Side-chain changes in a nanobody against phosphohistidine phosphatase

The target was phosphohistidine phosphatase from Alphaproteobacteria: MKTLTLLRHAKAGWGERGSPDFDRPLNEKGRRAARAMGRAMRDAALGFDLVVASPAARVTETLEGAGEGYGTAFDPVWDRRAYLAAPEVLLEIVQATDDAVDTLLIVGHNPGLELLTLHLTSEEDGGELRAAVLEKYPTGTLAEIHLPVDRWRDAAEGKGTLRRFLRPRDLDAALGPDGD

The starting nanobody, numbered sequentially along its chain, was: QVQLQESGGGLVQPGGSLRLSCAASGFTFSEYIMYWVRQAPEKGLEWVSTIGWTDRFITYKDSVKGRFTVSRDNAKNTLYLQMNSLKPEDAAQYYCAKEPPADKRDSLDDNFYAYRGQGTQVTVSS

Predicted starting complex, target first:
């Protein structure tokens, strides 16, 4: 059994005028959501053998905030391929993961995370959760996929079960979308 | 200059079929995720389908799944939507949309579909 967890960075601000997208920071709502998600991961006793993360500022700040809520800092492997990655690239990262890893966290961006989640799962598994992903994969949202495989290279279309889909609004209504 | 030109709309009876096309130019089509969206009178934009760089990563709105098929031909820079078993609630102006440039791509902003063509009308009536 392999467990893949996909976390979309928390809500980002606009940044300074003319600043590159890579450098966009979290806004205040995003920082609160990151801490709330960290607490949720601790309360659910989630642990990760490996964390792979986009090095974008909003991902870095999400992991920092999540570490505060979790109670200890995350120690990611920074992988530039995860920055705005297409789902095909994310799948390559998953399939190349060492088989000694049982629990993998990837922290990154949409639409790659949403598309990978839908690719690896079927609509019959976790019916209401998958419907929620189809509607929207918000910033600060965590998806947990259980893959009944012994090797990461065997992660393939439809083999996974979507077990969790935790949005900031699921943790605190004030963290829901502002009319989005 | 991104250009998207939808075609293939028309009038069809309930249960009928239409195939929409979207001709793309002004960007490297094969490197972008593409969308179909629609707008009915008195409604906002409604997402219909997403297709990744290839046809390996496809997602549909639940109400069209099993009836609509999205595809792309990267050699021809063309996106397609095959619509079968059309219902009156499918009547709308249909648009293809390109994923935003990198600095806008990962946003909660509903302008996510701002890079779209002029659309093609689909009308379903007996």
């Amino acid at each position: 059994m392999k467990t893949l967890t996909l976390l979309r960075h928390a809500k980002a601000g606009w940044g300074e005028r003319g600043s590159p997208d890579f450098d966009r920071p979290l806004n205040e709502k995003g920082r609160r959501a990151a801490r709330a998600m960290g607490r949720a991961m601790r309360d659910a006793a989630l642990g990760f053998d490996l964390v792979v993360a986009s090095p974008a500022a909003r991902v870095t700040e999400t992991l920092e905030g999540a570490g505060e809520g979790y109670g200890t800092a995350f120690d990611p492997v920074w992988d530039r391929r995860a920055y705005l990655a297409a789902p095909e690239v994310l799948l390559e990262i998953v399939q190349a993961t060492d088989d000694a890893v049982d629990t993998l966290l990837i922290v990154g961006h949409n639409p790659g995370l949403e598309l990978l989640t839908l690719h690896l799962t079927s609509e019959e598994d976790g019916g209401e959760l998958r419907a929620a992903v189809l509607e929207k994969y918000p910033t600060g949202t965590l998806a947990e996929i259980h893959l009944p495989v012994d090797r990461w290279r065997d992660a393939a279309e439809g083999k996974g079960t979507l077990r969790r889909f935790l949005r900031p609004r699921d943790l605190d209504a004030a963290l829901g979308p502002d009319g989005d | 200059q991104v250009q998207l030109q939808e075609s293939g709309g028309g009038l069809v009876q309930p249960g009928g079929s239409l195939r929409l096309s979207c001709a793309a130019s002004g960007f490297t089509f094969s490197e972008y995720i593409m969308y179909w969206v629609r707008q009915a009178p008195e409604k906002g934009l409604e997402w219909v389908s997403t297709i990744g760089w290839t046809d390996r990563f496809i997602t549909y709105k639940d109400s069209v799944k099993g009836r609509f098929t999205v595809s792309r031909d990267n050699a021809k820079n063309t996106l397609y939507l095959q619509m079968n078993s059309l219902k009156p609630e499918d009547a709308a102006q249909y648009y293809c949309a390109k994923e935003p440039p990198a600095d806008k791509r990962d946003s909660l902003d509903d302008n996510f579909y701002a890079y779209r063509g002029q659309g093609t009308q689909v009308t379903v009536s007996s």

All structures and outcomes were computed rather than measured, with each effect obtained by comparing predicted interfaces.

1. I33T+S107R scored below the parent, meaning the best design so far, here the starting nanobody. Binder I33 in CDR1 had rested against target P87, while S107 in CDR3 had only grazed target R8. The variant could not be placed reliably on the target. Losing hydrophobic surface at position 33 may have mattered, but neither change was tested alone.

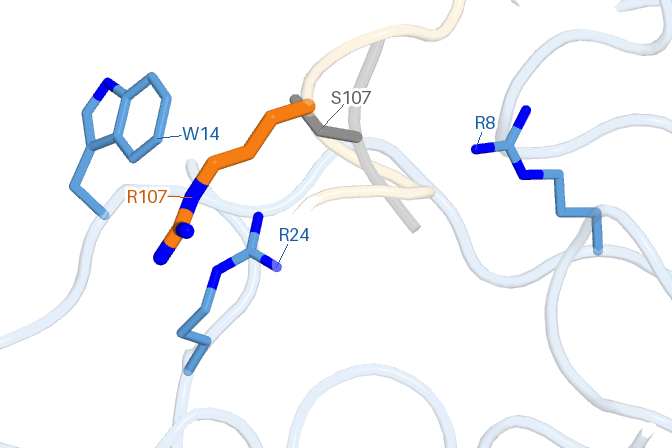
S107R is shown with target R8, W14 and R24, with the old side chain gray, the new one orange and target residues blue. In every panel, a dashed line is a polar contact in that particular model; only those that persist from model to model count as bonds in the text.

2. R105N was predicted to destabilize the complex. This CDR3 arginine had made only marginal contact with target L84, N110 and P111, and the variant had no dependable binding orientation. Such faint contacts did not explain the decline.

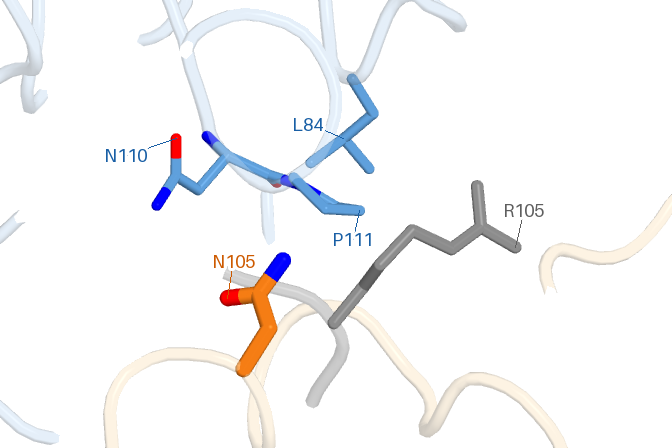
R105N is overlaid on the parent's pose beside target L84, N110 and P111.

3. W53L+E99D scored far above the parent, and both changes were carried forward. In CDR2, W53 had lain against target A86 and V89. With the binder repositioned, L53 packed against target A86 and E88 and made a backbone hydrogen bond to E88. Binder T54 and R56 gained hydrogen bonds to target E88 and H119, respectively, although binder F57 left target L115 and L116. In CDR3, E99 had lacked a stable contact, and D99 merely brushed target P111. The smaller leucine may have let CDR2 settle against E88, but the gain belonged to the pair.

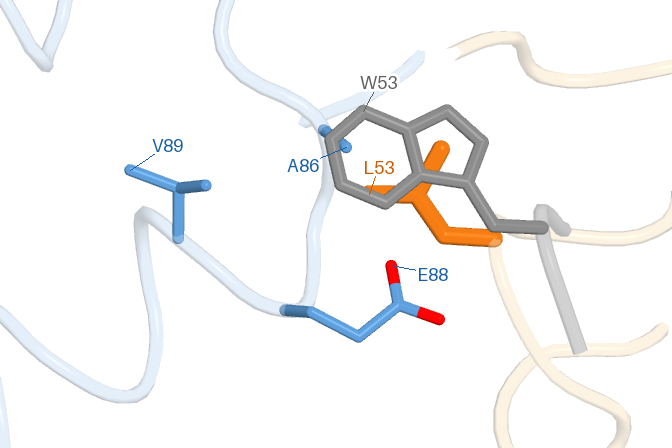
W53L is shown with target A86, E88 and V89.

4. L108D+F112Y was expected to enhance affinity, and this variant became the parent. Binder L108 had no consistent partner, whereas D108 formed a salt bridge with target R8. Neither aromatic residue at position 112 held a steady contact. Binder D106 gained contacts with target R8, R58 and L84, while I33 lost target P87. An added carboxylate plausibly suited this arginine-rich region, though its effect was not isolated.

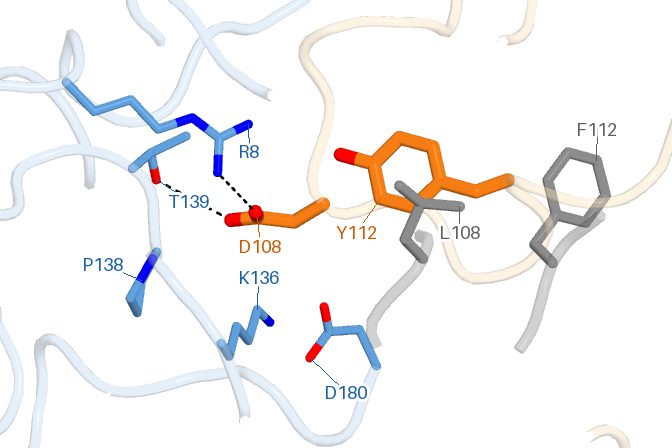
L108D+F112Y is shown near target R8, K136 and T139, with the parent overlaid on the new pose.

5. F57H+D108H was predicted to destabilize the complex greatly. Binder F57 had packed against target P87, E88, L91 and H119, and D108 had paired with target R8. No reliable pose emerged for the variant. Histidine is more polar than phenylalanine and lacks aspartate's negative charge, so either site could have suffered.

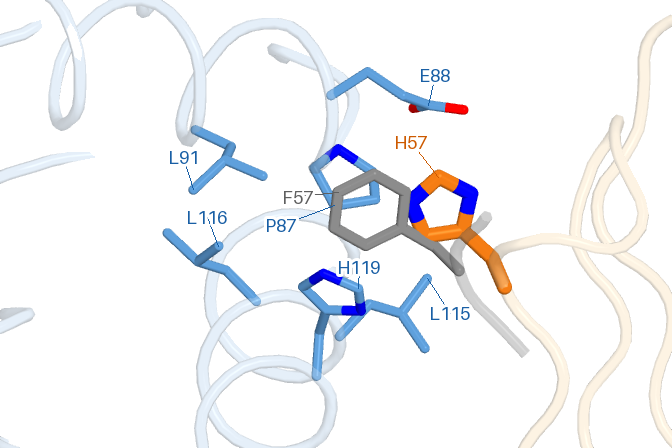
F57H is shown among target P87, E88, L91, L115, L116 and H119.

6. S107F scored below the parent. The serine's light touch on target R8 gave way to an equally light one on target R24. The binder moved, and although T59 reached target L115, D106 lost interactions with target R8, H9 and R58. The bulky ring may have displaced its neighbor while contributing little itself.

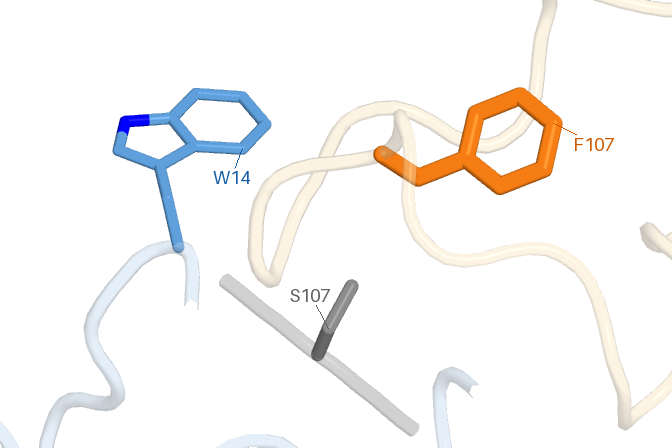
S107F is shown near target W14, with the parent overlaid on the new pose.

7. F57Y+S107K was expected to reduce affinity sharply. Binder Y57 kept target P87, E88 and H119 but exchanged L91 for L115, and position 107 skimmed target R24 instead of R8. In the altered pose, binder R56 lost its hydrogen bond to target H119, and D106 lost those to target R8 and H9. A hydroxyl among leucines or a positive charge near arginines could have been responsible.

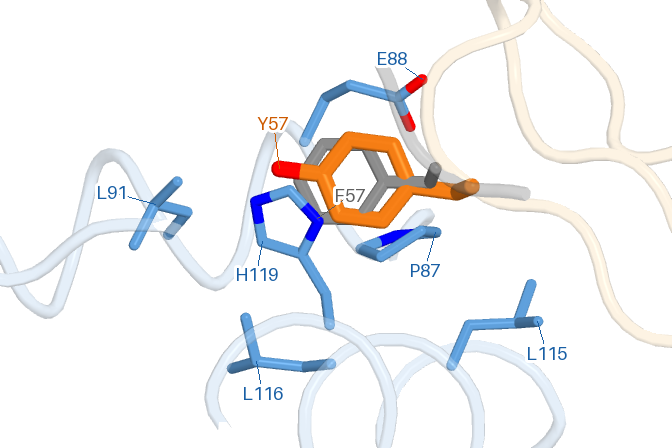
F57Y is shown among target P87, E88, L91, L115, L116 and H119.

8. P101G was predicted to stabilize the complex and was kept. The CDR3 proline had no lasting contact, and glycine only grazed target L84, but the interface rearranged. Binder I33, T59 and D106 gained packing against target P87, L115 and W14, respectively, while D106 gave up bonds to target R8 and H9. Removing proline's backbone constraint probably allowed the loop to sit differently.

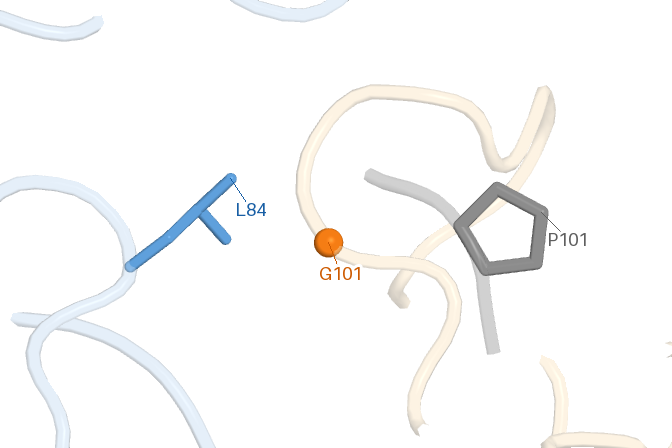
P101G is shown beside target L84.

9. D108G scored level with the parent, so D108 stayed. By now the aspartate was hydrogen-bonded to the backbone of target A12 and packed against target T139; glycine only brushed target D180. Binder D99 gained target P111 as D106 lost target W14. The aspartate's contacts were apparently dispensable or compensated in this pose.

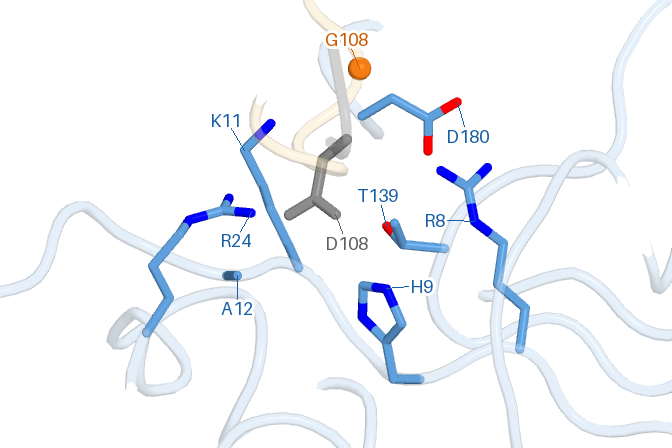
D108G is shown with target residues including A12, T139 and D180.

10. R56S left predicted affinity essentially unchanged and was not adopted. Both residues made a backbone hydrogen bond to target H119, which suggested that this CDR2 contact did not need a long, charged side chain. Binder R105 came near the similarly charged target R24 without evident cost.

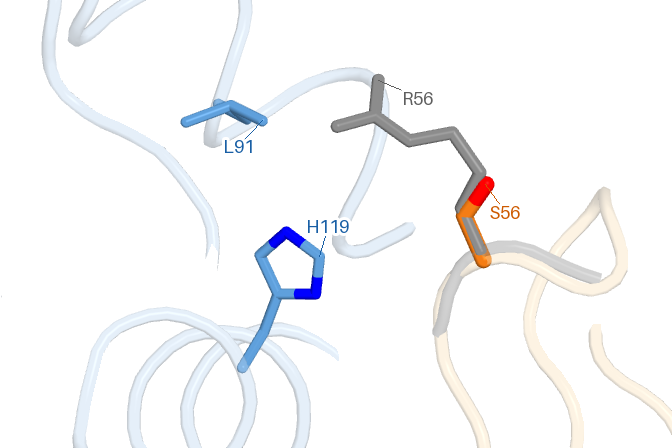
R56S is shown beside target L91 and H119.

11. F57W+R105D scored far below the parent. Binder W57 kept the phenylalanine's partners and added target L116, while D105 lost the arginine's packing against target W14. As the pose changed, binder D103 engaged target R8 and H9, but T54 and R56 each lost a hydrogen bond, to target E88 and H119 respectively. The larger ring may have pushed CDR2 out of register, although the charge reversal could also have been responsible.

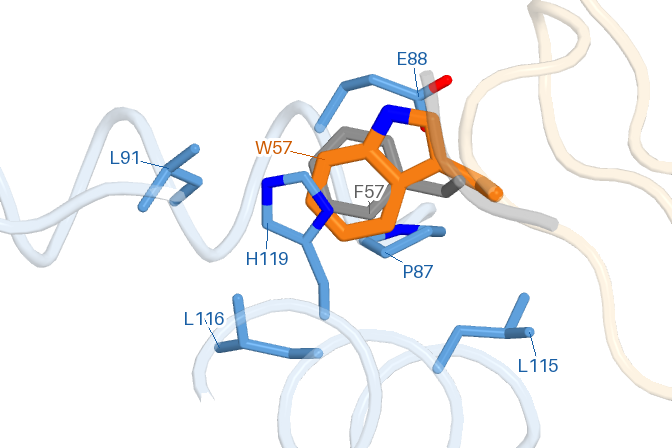
F57W is shown among target P87, E88, L91, L115, L116 and H119.

12. G52K+D106V was predicted to destabilize the complex severely. Binder G52 had sat at the edge of contact with target P87 and E88, and D106 had packed against target W14 and formed a salt bridge with target R24. The variant gave no trustworthy pose. Lysine may have crowded CDR2, and valine could not have supplied the salt bridge.

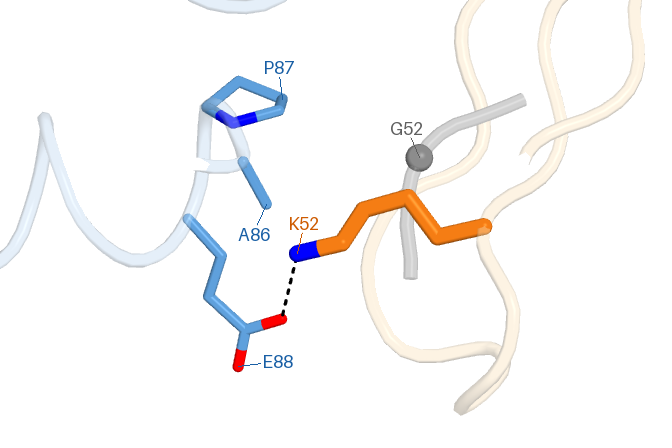
G52K is shown beside target A86, P87 and E88.

13. With T54P+D106F, affinity was expected to be greatly reduced. Binder T54 had made two hydrogen bonds to target E88, which P54 scarcely reached, and F106 retained neither target W14 nor R24. The binder shifted, costing I33, L53 and R56 contacts as well. Proline has neither a backbone NH nor a hydroxyl, and phenylalanine has no charge, so both loops may have been weakened.

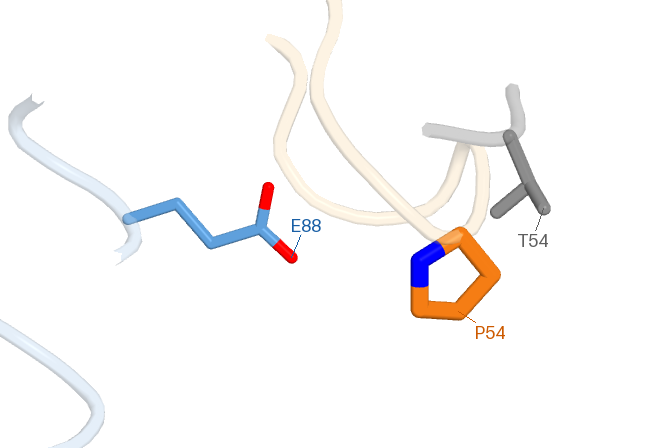
T54P is shown beside target E88, with the parent overlaid on the new pose.

14. A102G scored below the parent. The alanine had lightly touched target D21, Y83 and L84, and glycine was similarly peripheral to target D21, R24, R58 and L84. The pose moved, and binder D106 lost target W14. Extra flexibility here, unlike at position 101, may have loosened a useful CDR3 conformation.

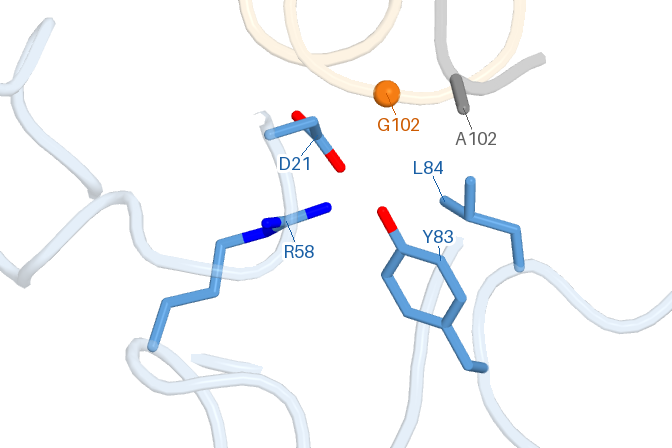
A102G is shown with target D21, R58, Y83 and L84.

15. Y112F made no appreciable difference to predicted stability, and Y112 was retained. The tyrosine had only skimmed target R8 and N110, and phenylalanine had no regular partner, so the hydroxyl seemed unimportant. New contacts from binder K104 to target E16, P20 and D21 brought no net benefit.

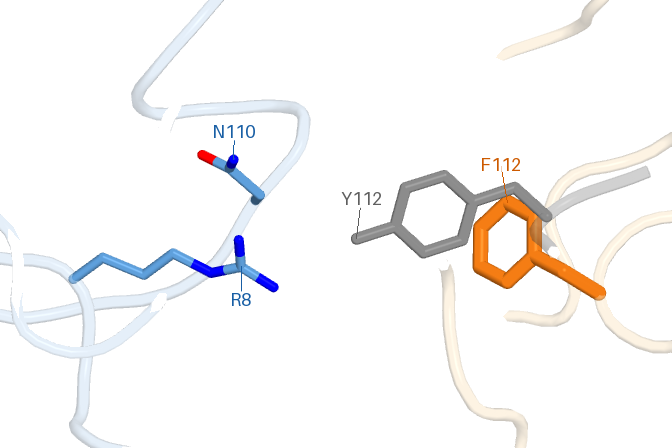
Y112F is shown near target R8 and N110.

16. K104Y scored about the same as the parent and was not kept. The lysine had marginal contact with target D21, and tyrosine found no stable partner, consistent with a position at the fringe of the interface.

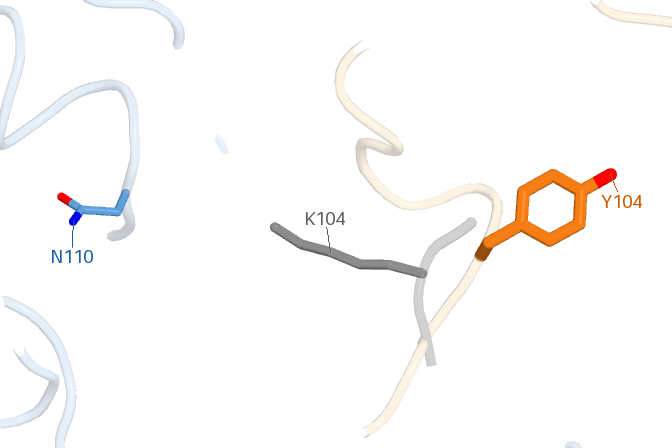
K104Y is shown near target N110.

17. T54R+Y112E was expected to leave affinity much as it was, and the parent stood. Binder R54 kept the backbone hydrogen bond to target E88 but lost threonine's second bond, while E112 lost the faint contacts with target R8 and N110. Among other adjustments, binder D99 gained target P111 and T59 lost target L115. The backbone bond at position 54 may have sufficed, though the changes could have offset each other.

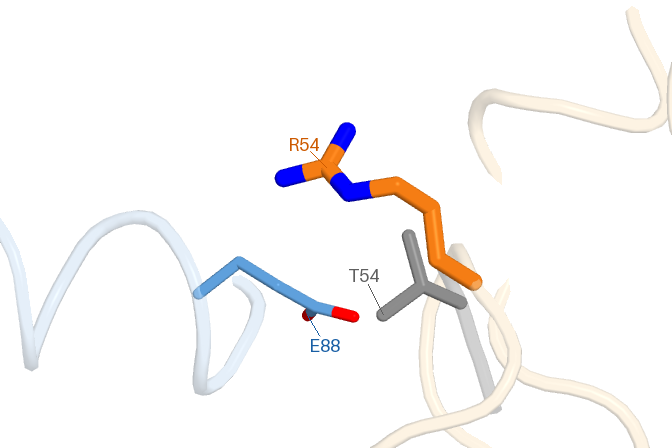
T54R is shown beside target E88.

The best design was variant 8, which carried W53L+E99D+P101G+L108D+F112Y, scored far above the start and had a confidently predicted interface: QVQLQESGGGLVQPGGSLRLSCAASGFTFSEYIMYWVRQAPEKGLEWVSTIGLTDRFITYKDSVKGRFTVSRDNAKNTLYLQMNSLKPEDAAQYYCAKDPGADKRDSDDDNYYAYRGQGTQVTVSS

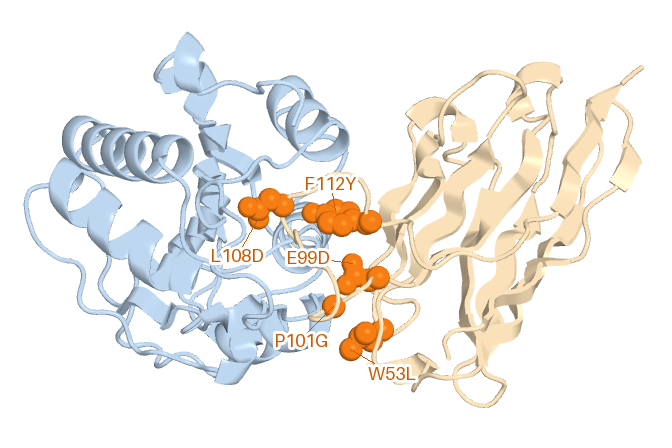
The final complex is shown with the target pale blue, the binder pale orange and side chains that differ from the start as orange spheres.

The predictions favored a binder that covered the largely hydrophobic target surface of A86, P87, L91, P111, L115 and L118 with I33, T50, L53, F57 and T59. Leucine at binder position 53 and phenylalanine at 57 accompanied the best results, as did backbone hydrogen bonds from positions 53 and 54 to target E88 and from 56 to target H119. Binder K65 added a framework salt bridge to target E123.

In CDR3, they favored glycine at 101, alanine at 102, arginine at 105 against target W14, aspartate at 106 against target W14 and R24, and a small serine at 107 hydrogen-bonded to target R24. Binder positions 56, 104, 108 and 112 each tolerated a single substitution in the best design.

They disfavored glycine at 102, asparagine at 105 and bulky residues at 107. Replacing binder I33, F57 or D106, enlarging G52 or placing proline at 54 also looked best avoided, although that evidence came only from paired changes.